Antibody Fv design against a GIY-YIG domain-containing protein

This site on a GIY-YIG domain-containing protein from the Patescibacteria group mixes exposed hydrophobic side chains with lysines and arginines. A binder has to cover the greasy surface while leaving those charges paired or in water. All structures and binding effects described here come from computation, not measurement.

Target sequence: MYYVYYLQMANGQIYTGSTADLKKRILDHRRGNVNTTSKYLPVRLLGYEAYDMKSDAQRREKYLKTTEGKRFFRQQYRDILNKYMRV

Starting Fv: VH: DVQLQESGPSLVKPSQTLSLTCSVTGDSNTDSTMSWIRKFPGNRLEYMGFVNKYDITGYNPSLKSRISITRDTSKNQYYLDLNSVTTEDTATYYCANEDDYYWGQGTLVTVSA VL: DIVLTQSPATLSVTPGNSVSLSCRASQSVFFLLHWYQQKSHESPRLLIKYADERASGIPSRFSGSGSGTDFTLSINSVETEDFGMYFCQQLNSWPPTFGGGTKLEIK

Here is the predicted structure of the unmutated complex.
């Protein structure tokens, strides 16, 4: 099983990543062991998606990093973002 | 066998700085994330903060910049400084390895005039 | 801060019987919840990580379940060595927080 996950960062931005080991990867982020998110601690898990194939998870992650992908993501996660994301 | 041992004064006066050392023996792992946790009278646990292998720290906001966590990799030691203590800082202080979940034995620190 | 509410505060049990301990979070922590045991004059010991994974060396009579806001630690056939304090810890929101604990004592 492969995961695409979304973290709220302290700067108000959303980090998108993919991993085969969600539990270990989330703790790596929280401990500051991931370079990109270590600059914007603390982080918080907002949600994740599970895929049976790694290539589908990687394709989803890559799409969500584009301007168009981010626009669609905000529509998909509208209520989560309205509830938890500030400033 | 890995062992974590807290050391430092058992009695500290109000307004002073509480300084503790966590010594790691039996393992040369300098890549661990180490944390400090304290247990107040009445069994309440509070996560104080961490330092990781890149010297990145995270502190509990409740400690309001009174806290500093540092390390010395040449000595395999980790340090806690808590400034301007009050009697409410009386607790048993633990260091813990967050990668392998080992905790030290804890050291009781009493803050009293 | 995420508040973890543990219930009951004290649980009296005869050895050999089974018990369940509750931990409820004030908001979702997904699966990012650990359970610790602490006996008198000892350091906390990790029992369950990520809601349902037994830590290395933990007897199979310990199990965890739940996700989101409601979590349970189960002890089948309690042994005399199991008496002590049990704490849950969440790791989704900063700072990590602990529950107030459940004391497991002999009936």
């Amino acid at each position: 099983m492969y995961y695409v996950y979304y973290l709220q960062m302290a700067n108000g931005q959303i980090y998108t990543g993919s991993t085969a080991d969600l539990k270990k990867r989330i703790l790596d982020h929280r401990r500051g062991n991931v370079n990109t998110t270590s600059k914007y601690l603390p982080v918080r898990l907002l949600g994740y998606e599970a895929y049976d194939m790694k290539s589908d998870a990687q394709r989803r992650e890559k799409y969500l990093k584009t301007t168009e992908g981010k626009r669609f993501f905000r529509q998909q996660y509208r209520d989560i973002l309205n509830k938890y994301m500030r400033v | 066998d890995v062992q974590l041992q807290e050391s430092g004064p058992s009695l500290v006066k109000p307004s002073q700085t509480l300084s503790l050392t966590c010594s790691v023996t039996g393992d040369s792992n300098t890549d661990s994330t180490m944390s400090w946790i304290r247990k107040f009278p009445g069994n309440r646990l509070e996560y104080m903060g961490f330092v990781n292998k890149y010297d990145i720290t995270g502190y509990n906001p409740s400690l309001k910049s009174r806290i500093s966590i540092t390390r010395d990799t040449s000595k395999n030691q980790y340090y806690l400084d808590l400034n301007s203590v009050t009697t409410e800082d009386t607790a048993t202080y633990y260091c813990a390895n967050e990668d392998d979940y080992y905790w030290g034995q804890g050291t009781l620190v009493t803050v009293s005039a | 801060d995420i508040v973890l509410t543990q219930s009951p505060a004290t649980l009296s049990v005869t050895p050999g019987n089974s018990v369940s301990l509750s931990c409820r979070a004030s908001q979702s922590v997904f699966f990012l919840l650990h359970w610790y045991q602490q006996k008198s004059h000892e350091s906390p010991r990790l029992l369950i990580k990520y809601a349902d994974e037994r830590a290395s060396g933990i007897p199979s009579r310990f199990s965890g379940s739940g996700s989101g806001t409601d979590f349970t630690l189960s002890i089948n056939s309690v042994e005399t060595e199991d008496f002590g304090m049990y704490f849950c810890q969440q790791l989704n929101s900063w700072p990590p927080t602990f529950g107030g604990g459940t004391k497991l004592e002999i009936k």

Binder residues carry H: for the heavy chain or L: for the light chain, and target residues have no prefix. Numbering runs sequentially along each chain, not by an antibody scheme.

At the start, the heavy chain surrounds R31, with H:T33 and H:F50 against it and H:E98 and H:D99 forming salt bridges. H:N52 hydrogen-bonds to the adjoining loop. In the light chain, L:F30, L:F31 and L:L32 span the strand from L45 to Y48 and the helix bearing L22, K23 and I26, while L:D52 and L:E53 pair with K23. This design is the first lead, and each round edits whichever lead is current.

1. L:D52K + L:N92Q is predicted to make the Fv bind the target better. In CDR-L2, the lysine gives up the aspartate's salt bridge to K23 and finds no lasting partner. In CDR-L3, the longer amide still rests on L45 and hydrogen-bonds to its backbone, and elsewhere L:Q27 gains a hydrogen bond to Y84. Neither edit can be credited alone, though the lost bridge appears affordable, perhaps because L:E53 still pairs with K23. Both edits carry forward as the current lead.

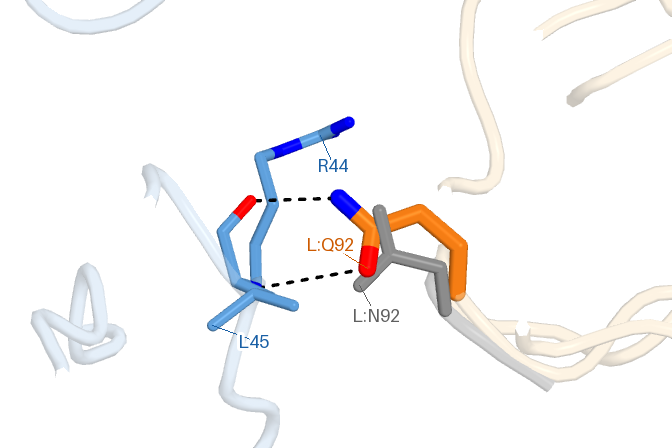
L:N92Q beside R44 and L45, with the old side chain in gray, the new one in orange and target residues in blue. The close-ups each come from a single predicted structure, whose polar contacts are dashed; some don't hold up in repeat predictions, and the text doesn't count them.

2. The H:K53Y variant performs far worse than the current lead in the prediction. This CDR-H2 lysine only grazes N33, and the tyrosine holds no consistent contact, although H:I56 now meets G32. Such small contact changes do not explain so large a loss. The lysine stays.

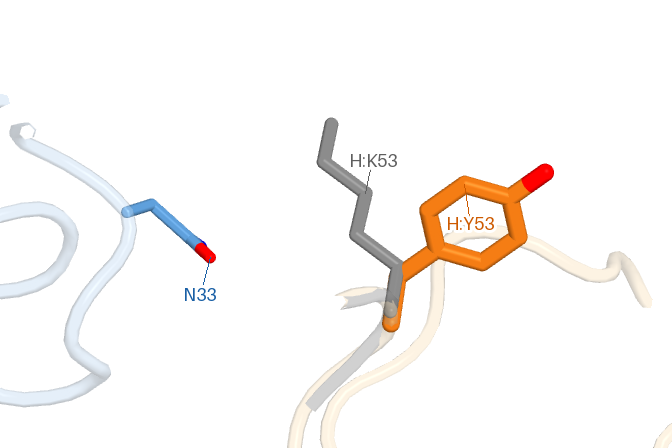
H:K53Y near target residue N33.

3. Put simply, L:Q92W + L:W94G is expected to make the binder stick far less tightly. Tryptophan at L:92 still lies against L45 but loses the hydrogen bond to its backbone, and glycine at L:94 removes the ring that covers P42. Both new residues bond to R30 through their own backbones, yet L:Q27 loses Y84, L:F30 loses G47 and L:F31 loses L22. Moving bulk along CDR-L3 seems to disturb CDR-L1 too. Neither edit is kept.

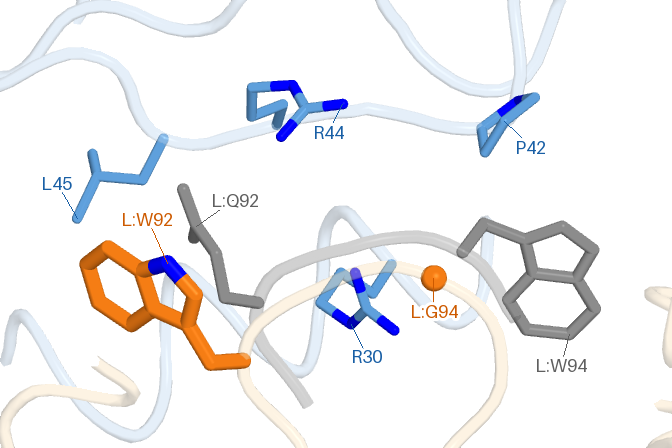
L:Q92W + L:W94G with target residues R30, P42, R44 and L45.

4. Judged against the current lead, H:K53Y + L:W94F confers greatly diminished predicted binding. The tyrosine again loses the faint contact with N33, while phenylalanine covers P42 as the tryptophan does. Since H:K53Y alone gives a similarly large loss, this says little about the smaller ring at L:94. The pair is dropped.

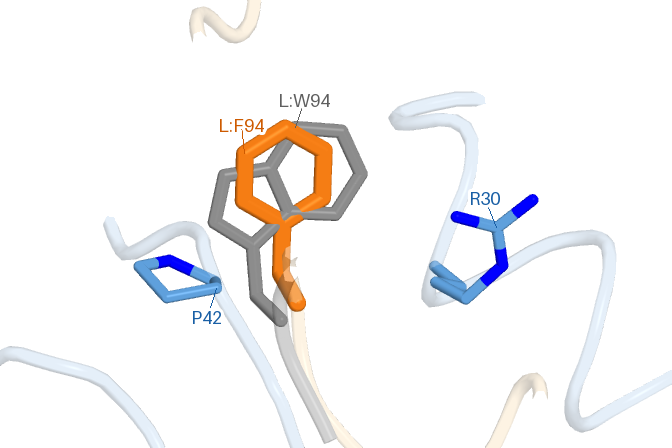
L:W94F with target residues R30 and P42.

5. For H:N29D, the computed effect on binding is essentially null. Neither asparagine nor aspartate at this CDR-H1 position stays in touch with the target. Extra negative charge might seem suited to a basic site, but here it has no partner. The current lead is unchanged.

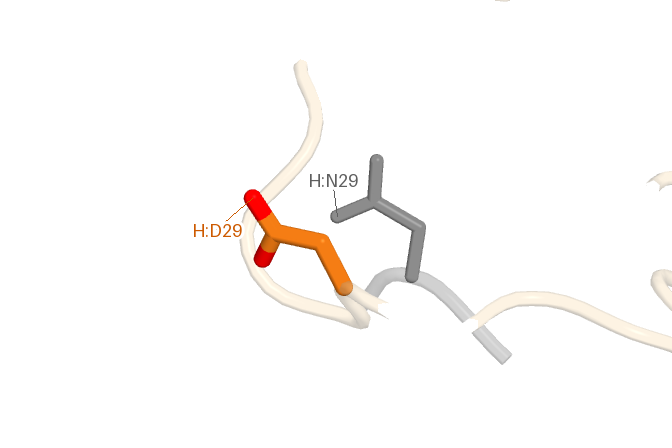
H:N29D, with no target residue close enough to be drawn.

6. The edit is L:S93A, and the predicted verdict is neutral. The CDR-L3 serine hydrogen-bonds to R44, whereas alanine lacks the hydroxyl and only brushes it. That bond appears to be worth little, perhaps because water serves a flexible arginine about as well. Serine is retained.

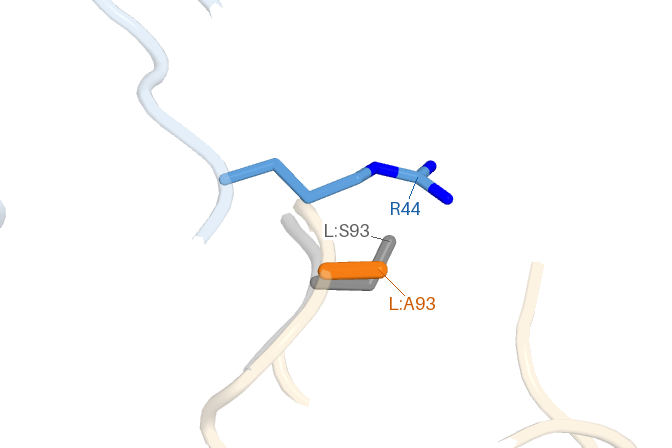
L:S93A beside target residue R44.

7. H:F50Y makes the Fv bind worse in the model. The CDR-H2 ring lies against R31 in both versions, and the new hydroxyl adds a hydrogen bond to the backbone of R30. The contacts alone therefore do not account for the loss. One possibility is that stripping water from the hydroxyl and fitting it into place costs more than the bond returns. Phenylalanine stays.

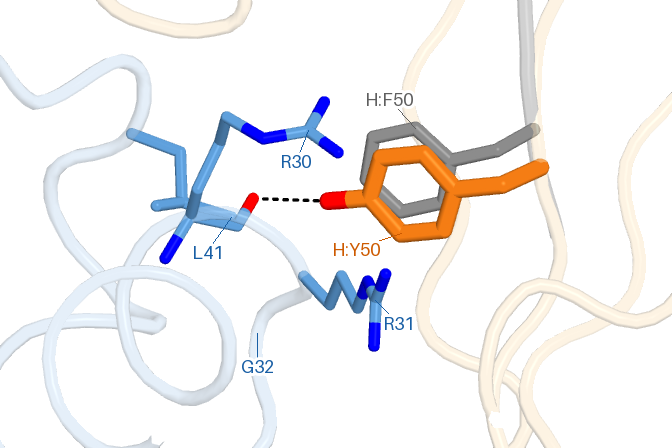
H:F50Y with target residues R30, R31, G32 and L41.

8. Against the target, the H:T33Q + L:F31W variant is predicted to perform far worse than the current lead. Beforehand, H:T33 in CDR-H1 sits against R31, and L:F31 in CDR-L1 fits among L22, K23 and Y48. Afterwards, the Fv cannot be placed reliably on the target, so no new contacts can be read. Both edits enlarge side chains already in contact, which suggests crowding, but either could be responsible. Both are discarded.

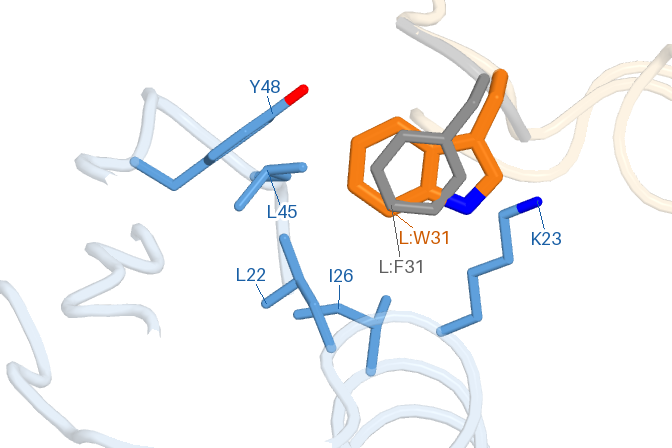
L:F31W with target residues L22, K23, I26, L45 and Y48.

9. With L:Q92D, the binder is expected to stick less tightly. Glutamine lies along L45 and bonds to its backbone, while the shorter aspartate only skims R30, V43, R44 and L45. An amide can donate a hydrogen bond and a carboxylate cannot, so the loss plausibly reflects both chemistry and reach. No salt bridge forms with the nearby arginines to compensate. Glutamine stays.

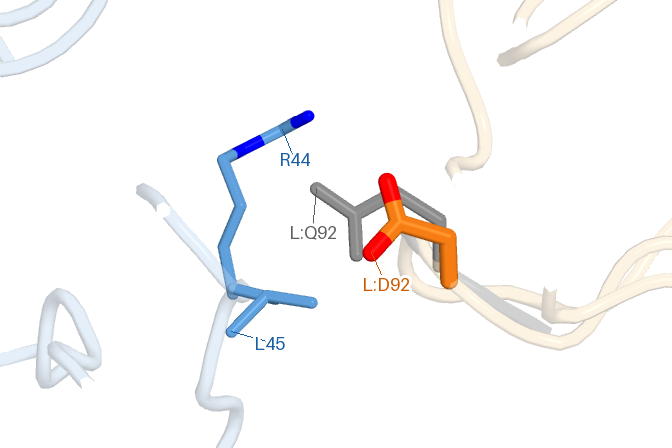
L:Q92D beside target residues R44 and L45.

10. Relative to the current lead, H:N52H confers much weaker predicted binding. This CDR-H2 asparagine hydrogen-bonds to N33 and to the backbone of R31 and G32. With histidine, the model finds no dependable arrangement of the complex. Backbone partners have little freedom to adjust, so the bulkier ring probably cannot reproduce the small amide's geometry. The edit is dropped.

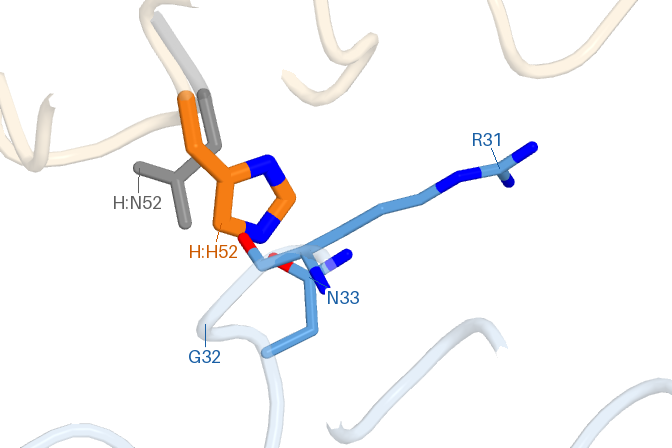
H:N52H, laid onto the earlier design's pose, with target residues R31, G32 and N33.

11. For H:D99I + L:S93H, the computed effect on binding is strongly unfavorable. Isoleucine in CDR-H3 gives up the salt bridge to R31, and histidine trades the serine's bond to R44 for glancing contacts with R30, R44 and Y84. H:E98 gains packing against R31 and the L:Q92 backbone bonds to R30, but L:Q27 loses Y84 and L:F30 loses Y48. Since L:S93A is tolerated, the missing salt bridge is the likelier cause, though histidine's bulk may contribute. Neither edit is kept.

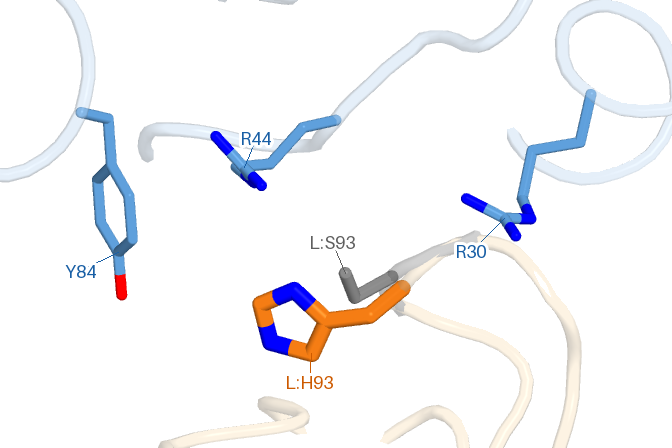
L:S93H with target residues R30, R44 and Y84.

12. The edit is L:S93D, and the modelled verdict is neutral. The hydrogen bond to R44 becomes a salt bridge, with no evident benefit. Serine, alanine and aspartate thus fare alike, suggesting that pairing with R44 from here roughly repays the cost of displacing water and no more. The current lead keeps serine.

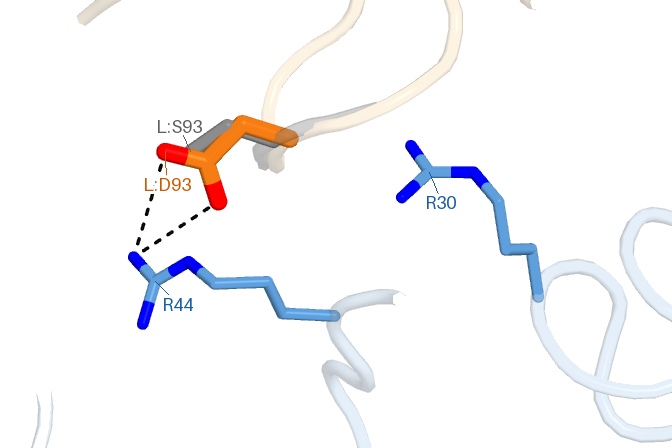
L:S93D with target residues R30 and R44.

13. H:G58L is predicted to make the Fv bind the target better. Glycine at this CDR-H2 position has no persistent target contact, whereas leucine reaches L41 and P42, and H:Y54 also settles against N33. The gain plausibly comes from covering nonpolar loop surface beside the patch that L:W94 already occupies, with no polar group to satisfy. H:G58L joins the current lead.

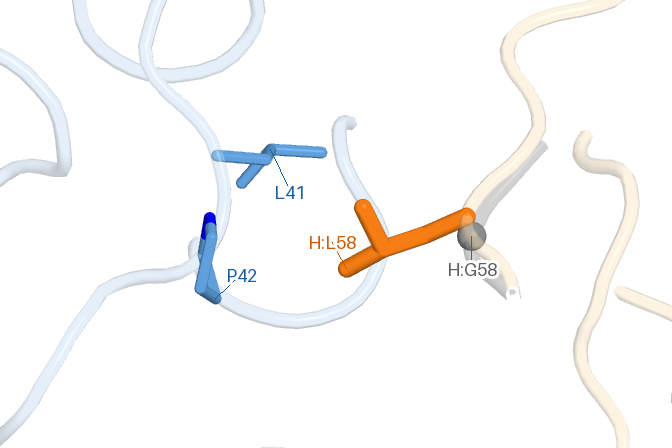
H:G58L with target residues L41 and P42.

14. On this background, the H:K53Y variant performs worse than the current lead in the prediction. Lysine and tyrosine both merely graze N33. Elsewhere, L:L91 gains packing against R30, but H:Y54 loses N33, L:F30 loses Y48 and L:Y50 loses L27. Changes across both chains suggest an indirect effect on loop shape or on how the Fv sits. Lysine stays.

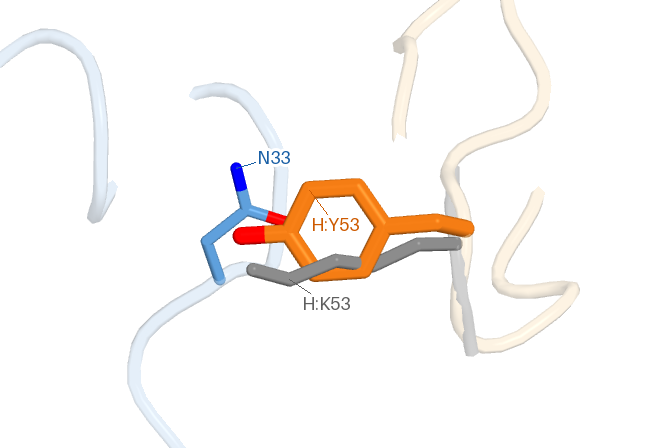
H:K53Y beside target residue N33.

15. H:K53Y + L:W94F is expected to make this binder stick less tightly. Phenylalanine preserves the contact with P42, but the tyrosine has no stable partner and H:Y54 again comes away from N33. The loss resembles that from H:K53Y alone, so L:W94F offers no evident rescue and cannot be assigned a penalty of its own. Neither is adopted.

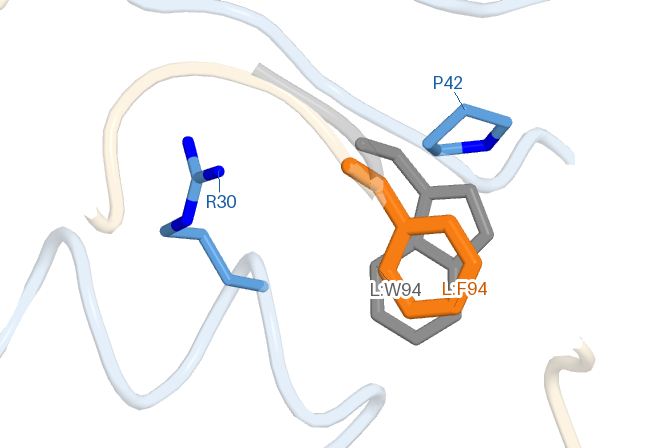
L:W94F near target residues R30 and P42.

16. Compared with the current lead, H:M34W + H:K53Y confers diminished predicted binding. Neither methionine nor tryptophan at H:34 in CDR-H1 engages the target steadily, and the tyrosine loses the lysine's light touch on N33. L:Q27 gains a hydrogen bond to R44, while H:Y54 loses N33 and L:F30 loses Y48. Those losses also occur with H:K53Y alone, leaving the role of H:M34W unresolved. The pair is dropped.

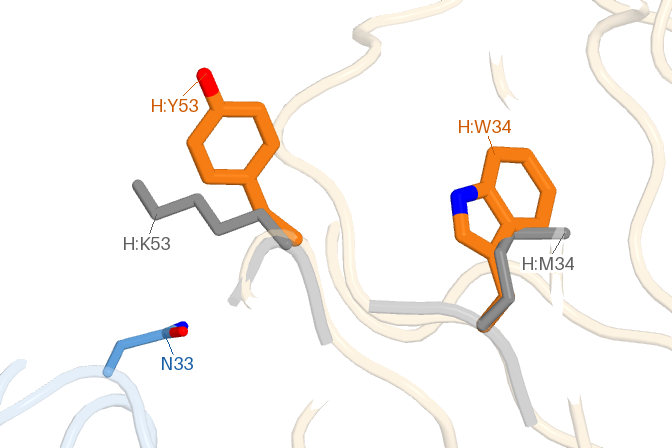
H:M34W + H:K53Y with target residue N33.

The best design overall is the lead from round 13, carrying H:G58L + L:D52K + L:N92Q. It is predicted to bind far better than the starting Fv, and its interface is modelled with confidence.

Final Fv: VH: DVQLQESGPSLVKPSQTLSLTCSVTGDSNTDSTMSWIRKFPGNRLEYMGFVNKYDITLYNPSLKSRISITRDTSKNQYYLDLNSVTTEDTATYYCANEDDYYWGQGTLVTVSA VL: DIVLTQSPATLSVTPGNSVSLSCRASQSVFFLLHWYQQKSHESPRLLIKYAKERASGIPSRFSGSGSGTDFTLSINSVETEDFGMYFCQQLQSWPPTFGGGTKLEIK

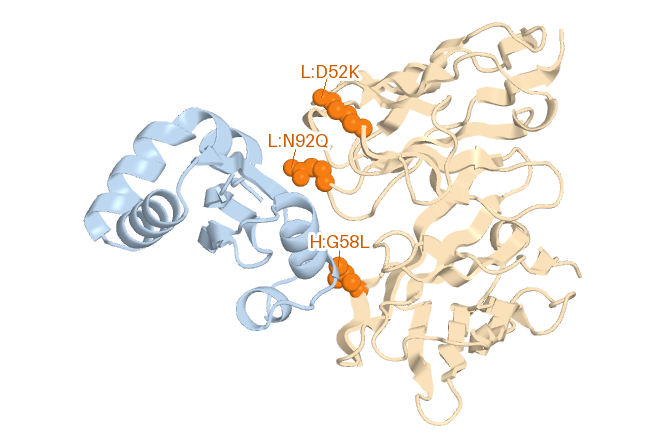
The whole final complex, with the target in pale blue, the binder in pale orange and side chains that differ from the start as orange spheres.

On the heavy chain, the predictions favor a close fit around R31, with threonine at H:33, phenylalanine rather than tyrosine at H:50, and acidic residues at H:98 and H:99, the latter supplying the final salt bridge. They favor a small amide at H:52 for the backbone of R31 and G32, and a nonpolar side chain such as leucine at H:58 for L41 and P42. Lysine is preferred to tyrosine at H:53, for reasons its direct contacts do not reveal.

On the light chain, the favored design covers the helix and strand with L:F30, L:F31, L:L32 and L:Y50, pairs L:E53 with K23, and keeps an aromatic ring at L:94 over P42. L:92 suits a neutral amide that reaches the L45 backbone, while L:93 accepts serine, alanine or aspartate.

The predictions argue against histidine at H:52 and aspartate at L:92. With less certainty about individual causes, they also disfavor enlarging H:33 and L:31 together, shifting bulk from L:94 to L:92, and combining a nonpolar H:99 with histidine at L:93. Although the site is basic, none of the added acids improves predicted binding. The favored approach is to preserve the contacts with R31 and the target backbone while extending nonpolar cover over L41 and P42.